Designing a minibinder against a flagellin domain

The target is a flagellin C-terminal domain-containing protein from Lactobacillales, possibly just one domain of it.

Target sequence: MGIQLEIDKGFSSTTFTVKDDFGFNSKSITVDNYRIADYQLQQARNAMNMAYDVDSGMQQVKQALGIY

Starting binder: SLSPTVKMLVANYDTIIKNLEDALANNDNFGIPAGLLPNLPPLPKKTIRLTRANMRTFLADLKAARGDPKKIVAAVEKIIKAAAEEEEEEEEAA

A model of the two together, with the target as the first chain:
């Protein structure tokens, strides 16, 4: 499709990067690990199936994580 | 007695193991922030992703540490060195 979610897990936080296939357009958000439940990760992954651009994909990730 | 970095590693030890296991299972990345251990080679990126082989090695070393702060730090130092060496691209003259 055209929008990808990359999840980079770290020691105390996780970074969610939404980007197009070429990586020219991308946005990232970093969230502390204790704020992320497993169901929220799954919702964020599933939301990329409906994303059509980087901005909409990032909004879907934020909604899945409970961030406005 | 323990530095803030070591305290963070110990506090997140179980979570780091879980995240490594999940990353291997779900094909996610695992990244190490630049400058976590400043006595190691400088890294060109803010966060360096581990290869899957490095994730498996790090996971094994962390489990073998059984929560010992000294062993946890050693495992982190080892994996940062491995990641830094992989980021150093040698131009091969053929």
């Amino acid at each position: 499709m055209g929008i990808q979610l990359e999840i980079d897990k770290g020691f105390s936080s996780t970074t969610f990067t939404v980007k197009d296939d070429f990586g020219f357009n991308s946005k990232s958000i970093t969230v502390d690990n204790y704020r992320i439940a497993d169901y929220q990760l799954q919702q964020a992954r599933n939301a990329m199936n409906m994303a059509y651009d980087v901005d909409s994909g990032m909004q879907q990730v934020k909604q899945a994580l409970g961030i406005y | 007695s323990l530095s803030p970095t070591v305290k963070m590693l110990v506090a997140n030890y179980d979570t780091i193991i879980k995240n490594l296991e999940d990353a291997l299972a779900n094909n996610d990345n695992f990244g190490i922030p630049a400058g976590l251990l400043p006595n190691l080679p400088p890294l060109p990126k803010k966060t360096i992703r581990l290869t899957r082989a490095n994730m498996r090695t790090f996971l094994a070393d962390l489990k073998a540490a059984r929560g010992d702060p000294k062993k946890i730090v050693a495992a982190v130092e080892k994996i940062i060195k491995a990641a830094a060496e992989e980021e150093e691209e040698e131009e091969e003259a053929a």

The structures and binding outcomes here all come from computation, with nothing measured in the laboratory.

The 94-residue binder lays its first strand along the target's, with Asn29 and Gly31 making backbone hydrogen bonds. Several hydrophobic binder side chains gather around target Phe11, in the adjoining loop. Salt bridges link the binder to target Glu6, Asp8 and Lys9 on the strand, and to the helical target residues Asp38 and Arg45. Below, residues belong to the binder unless marked as the target's, and each mutant is built on and compared with the best design so far.

1. Problem: Asn12 touches target Ser12, while Asn29 pairs with the target strand and rests on its Asp8. What do N12W and N29Q do? Solution: The mutant ranks about the same and is not kept. Gln29 preserves the pairing. Trp12 adds target Phe11, but Met8 loses its contacts, perhaps cancelling any gain.

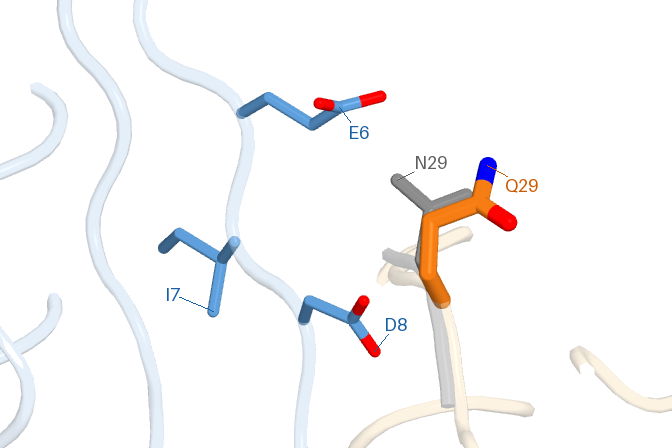
N29Q beside target Glu6, Ile7 and Asp8, with the old side chain gray, the new orange and the target blue. These views use one predicted model apiece and draw its polar contacts as dashes; the description keeps to bonds found in a majority of the models.

2. Problem: Met8 and Leu9 both touch target Phe11, and Met8 also meets target Ser12. How do M8F and L9Y fare? Solution: Binding is predicted to be weaker. No reliable placement emerges; two rings may crowd this pocket.

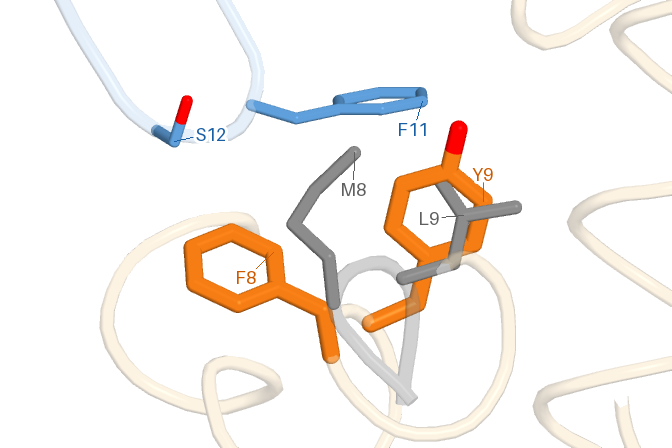
M8F and L9Y near target Phe11 and Ser12.

3. Problem: Lys18 forms a salt bridge with target Asp38, and Phe30 lies across target Lys9, Gly10 and Phe11. What follows from K18N and F30E? Solution: The mutant ranks far worse. Its position is uncertain, plausibly because it gives up a charge pair and puts an acid where a ring packed.

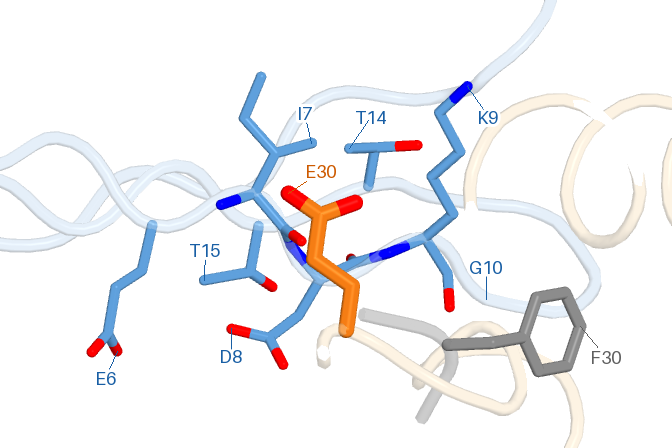
F30E, overlaid on the earlier pose, near target Lys9 and Gly10.

4. Problem: Phe30 and Leu36 both contact target Phe11. What if they trade side chains, through F30L and L36F? Solution: Much weaker binding is predicted. No dependable complex forms, suggesting that a ring at 36 cannot replace one at 30.

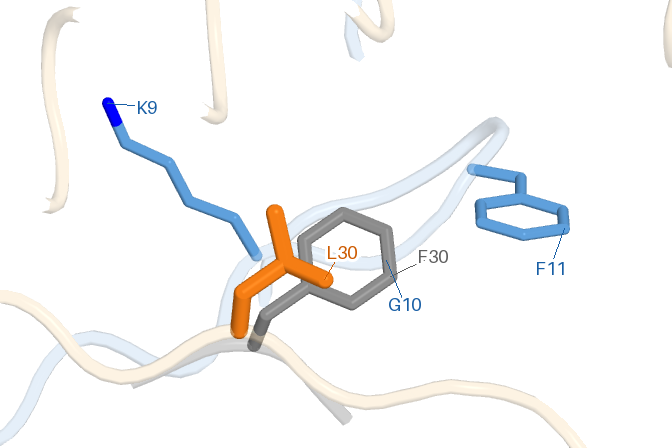
F30L against target Lys9, Gly10 and Phe11.

5. Problem: Asn29 pairs with the target strand; Ile32 and Phe58 flank target Phe11. What comes of N29L, I32N and F58Y? Solution: This mutant ranks far worse. The docking is unresolved, and added polarity around the target's ring is one possible cause.

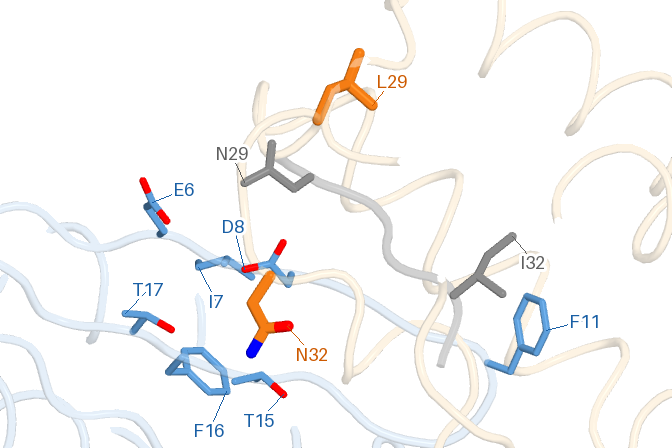
N29L and I32N, overlaid on the earlier pose, near target Asp8 and Phe11.

6. Problem: Asp22 bridges to target Lys9, Phe30 covers the target loop, and Arg49 bridges to target Glu6 and Asp8. How do D22E, F30Y and R49Y fare? Solution: The mutant is predicted to bind far more weakly. It has no settled pose. Losing Arg49's charge may be responsible, though no swap is tested alone.

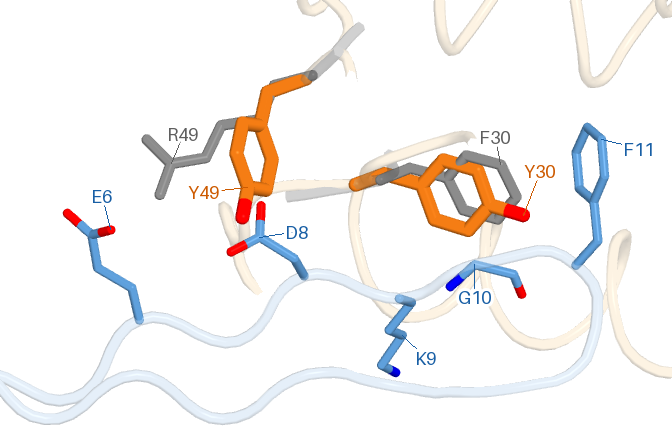
F30Y and R49Y, overlaid on the earlier pose, near target Glu6, Asp8 and Phe11.

7. Problem: Target Lys9 meets Asp22's charge and Gly31's backbone. What do D22W and G31E do? Solution: The ranking is worse, with no trustworthy pose. Trp22 cannot form the salt bridge, and Glu31 may repel target Asp8.

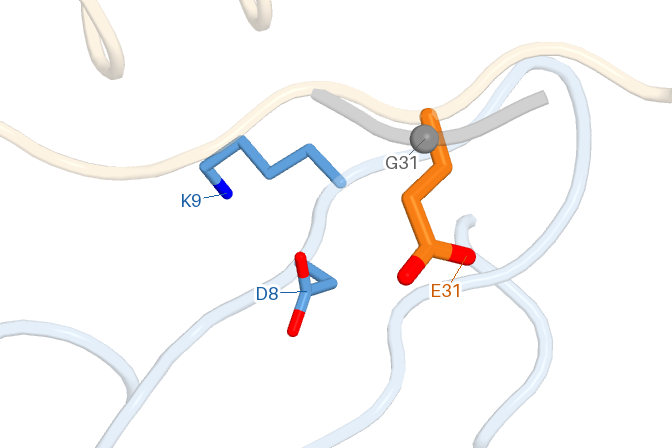
G31E beside target Asp8 and Lys9.

8. Problem: Asn29 and Gly31 hydrogen-bond to the target backbone. What happens with N29D and G31S? Solution: Weaker binding is predicted. The placement is unclear, but Asp29 would bring negative charge close to target Glu6 and Asp8.

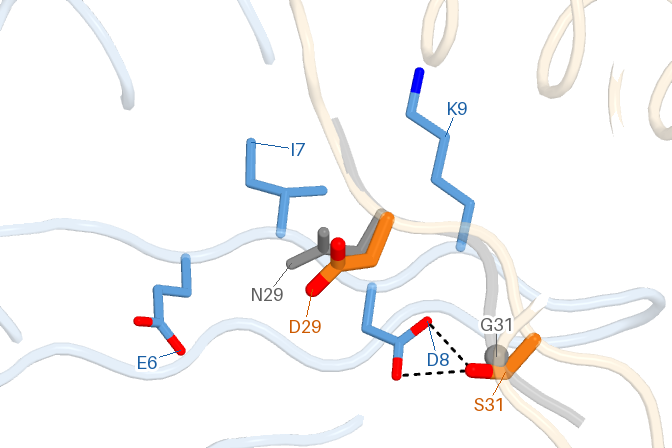
N29D and G31S along target Glu6 to Lys9.

9. Problem: Phe30 covers target Lys9 to Phe11, and Gly31 bonds to that lysine's backbone. What about F30Y and G31V? Solution: The mutant ranks far better and becomes the best design so far. Tyr30 retains the ring contacts, and later models show it hydrogen-bonding to the backbone of target Gly10. Val31 keeps the pairing and adds packing on target Asp8; its branched shape also suits a strand. Both may contribute, and mutant 6 now looks more likely to have suffered from its other swaps.

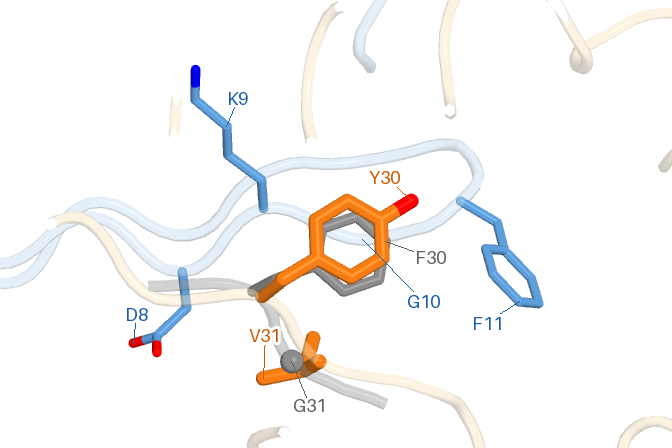
F30Y and G31V against target Asp8 to Phe11.

10. Problem: Asn29 now also hydrogen-bonds to target Asp8, which shares Arg49 with target Glu6. What do N29T and R49T do? Solution: Predicted binding is far weaker. No firm pose is found, probably because short threonines serve these two acids poorly.

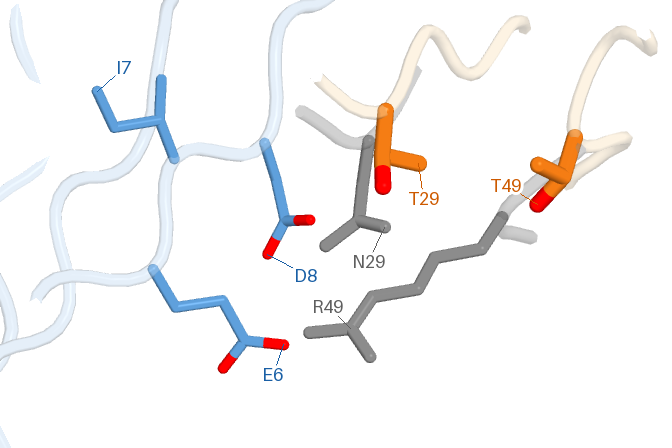
N29T and R49T near target Glu6, Ile7 and Asp8.

11. Problem: Asn26 touches target Arg45, Asp28 bridges to it and touches target Ile7, and Gly35 has no lasting contact. How do N26H, D28E and G35E fare? Solution: The mutant is predicted to bind more tightly, and all three swaps carry forward. His26 adds a hydrogen bond to target Arg45, Glu28 keeps its predecessor's contacts, and Glu35 stays clear. A better fit around the arginine may outweigh Val76 leaving target Phe11.

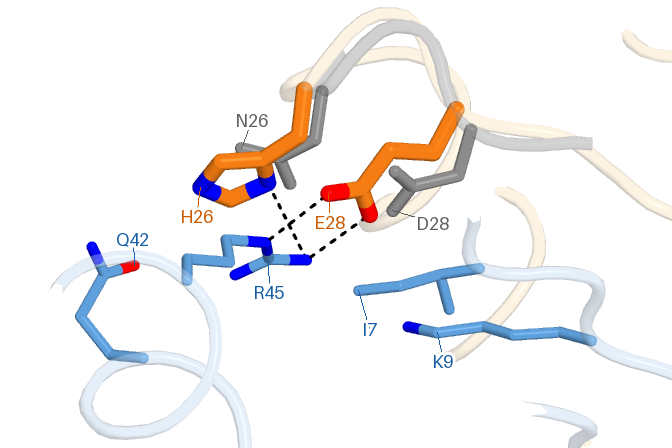
D28E and N26H near target Ile7 and Arg45.

12. Problem: His26 hydrogen-bonds to target Arg45, and Arg49 bridges to target Glu6 and Asp8. What follows from H26N and R49K? Solution: The ranking hardly moves, so neither is kept. Asn26 loses the hydrogen bond and Lys49 bridges only to target Glu6, which gains a bond from Asn29. Neither lost contact seems essential.

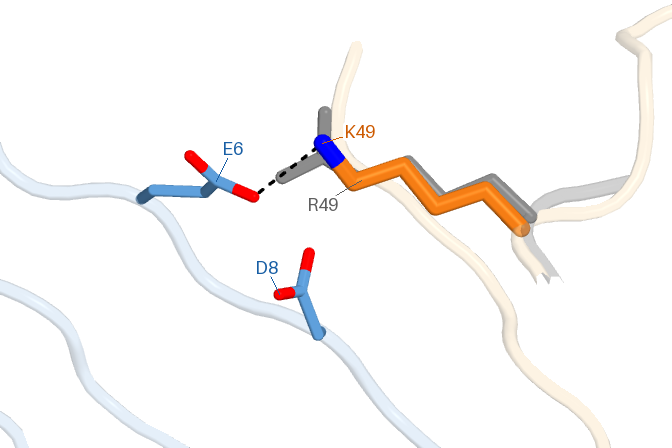
R49K beside target Glu6 and Asp8.

13. Problem: Glu28 bridges to target Arg45, and Asn29 hydrogen-bonds to target Asp8. What do E28D and N29Y do? Solution: The mutant ranks far worse. The bridge and strand pairing survive, but Tyr29 merely packs on target Glu6 and Asp8, and His26 loses its hydrogen bond. Replacing an amide with a bulky ring beside these acids may be the main cost.

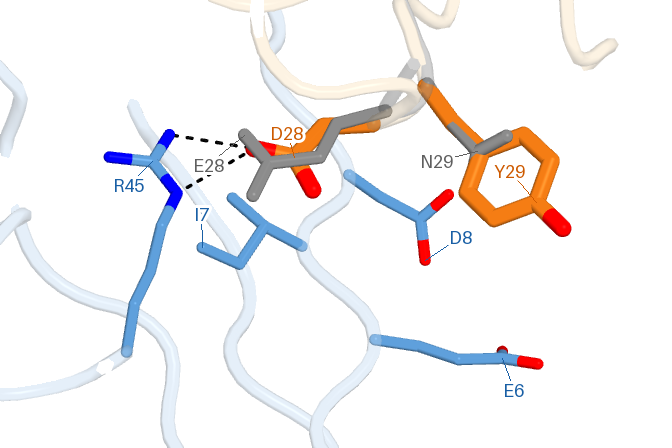
N29Y and E28D near target Glu6, Asp8 and Arg45.

14. Problem: Leu9 touches target Phe11, Lys18 bridges to target Asp38, and Tyr30 bonds to target Gly10. How do L9M, K18R and Y30F fare? Solution: The mutant is predicted to bind more weakly. Met9 and Phe30 still pack, but Arg18 holds no contact and the tyrosine's hydrogen bond is gone. Either loss could matter.

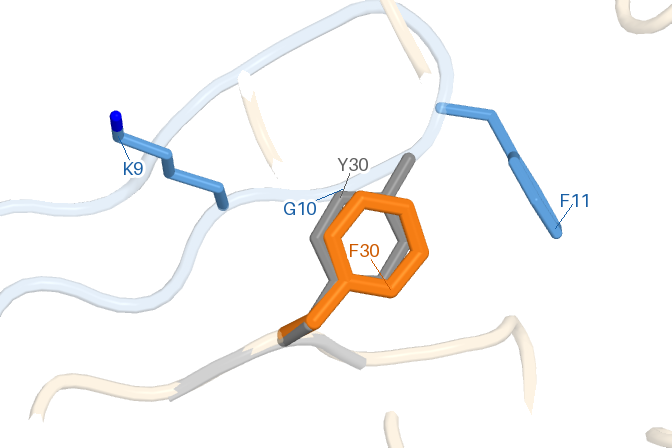
Y30F against target Lys9, Gly10 and Phe11.

15. Problem: Leu2 and Leu43 lie in loops without persistent target contacts. What do L2S and L43F do? Solution: The mutant ranks better, and both swaps are kept. Neither new residue engages the target, so contacts do not explain the gain.

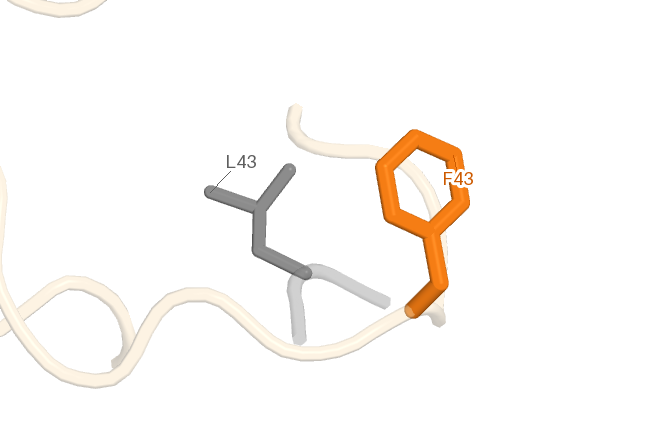
L43F, with the old binder overlaid on the new pose and no target residue close enough to draw.

16. Problem: Ala23 grazes target Lys9, while Tyr30 and Ile32 pack on target Phe11. What comes of A23R, Y30H and I32D? Solution: Far weaker binding is predicted, with no credible pose. Asp32 puts charge into a hydrophobic cluster, and Arg23 may repel the target lysine.

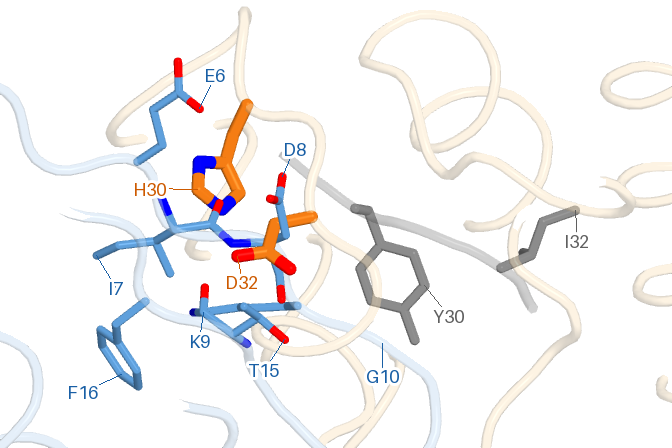
Y30H and I32D, overlaid on the earlier pose, near target Lys9 and Gly10.

17. Problem: Asp22 bridges to target Lys9 and Arg45, Glu28 bridges to that same arginine, and Val31 rests on target Asp8. What about D22Q, E28A and V31A? Solution: The mutant ranks far worse. Those bridges and the valine's packing vanish, as does Lys18's bridge. Gln22 hydrogen-bonds to target Lys9 and His26 shifts to target Asp38, but neutral contacts apparently cannot make up the losses.

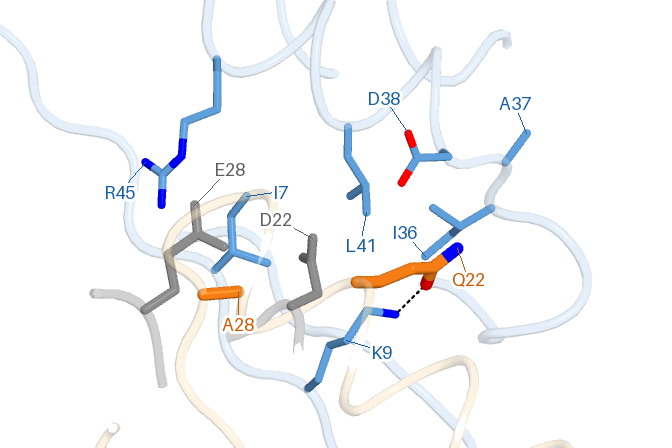
D22Q and E28A near target Lys9, Leu41 and Arg45.

18. Problem: Ala23 brushes target Lys9, Tyr30 covers the target loop, and Leu36 just reaches target Phe11. How do A23F, Y30K and L36F fare? Solution: Binding is predicted to be much weaker. The pose is uncertain; Lys30 removes a ring and sets like charge beside target Lys9, while the phenylalanines may add crowding.

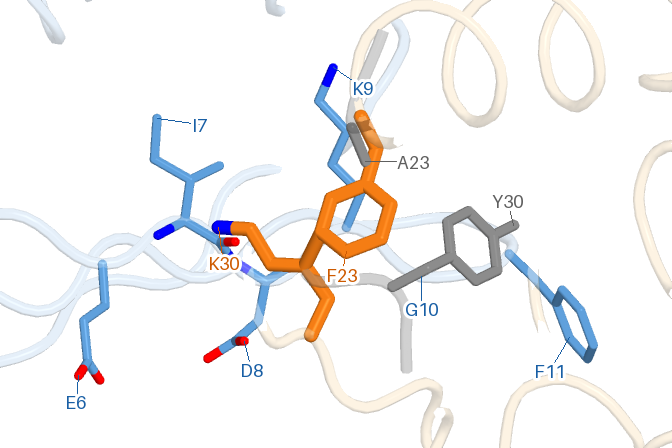
Y30K and A23F, overlaid on the earlier pose, near target Lys9 and Phe11.

The overall best is mutant 15, carrying L2S, N26H, D28E, F30Y, G31V, G35E and L43F. It ranks far better than the start, and its interface is predicted with confidence.

Final binder: SSSPTVKMLVANYDTIIKNLEDALAHNENYVIPAELLPNLPPFPKKTIRLTRANMRTFLADLKAARGDPKKIVAAVEKIIKAAAEEEEEEEEAA

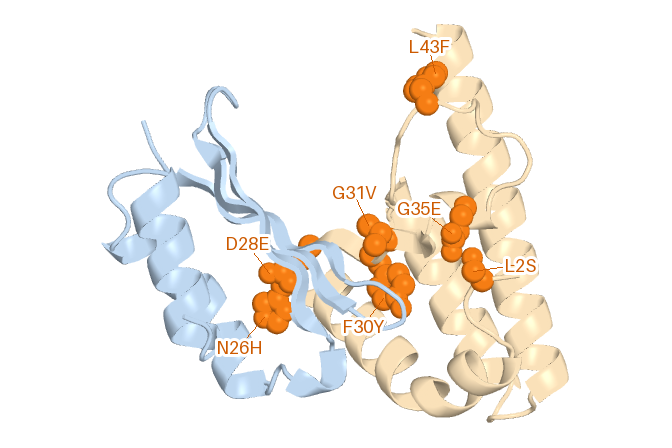
The final complex, with the target pale blue, the binder pale orange and side chains changed from the start as orange spheres.

The predictions favor a binder that pairs with the target strand through an amide residue at 29 and valine at 31, with tyrosine at 30 covering the target loop. Target Phe11 wants hydrophobic neighbors, supplied by Leu9, Ile16, Ile32, Pro33 and Phe58. Charges should be complementary: acids at 22 and 28 for target Lys9 and Arg45, lysine at 18 for target Asp38, and arginine or lysine at 49 for the acidic target strand. Position 26 appears to accept histidine or asparagine.

The predictions argue against giving up those charges, placing acids at 29 or 31, adding bulk at 29, making 32 polar, or putting anything but tyrosine or phenylalanine at 30. Because every mutant combines swaps, these preferences for individual positions remain inferences.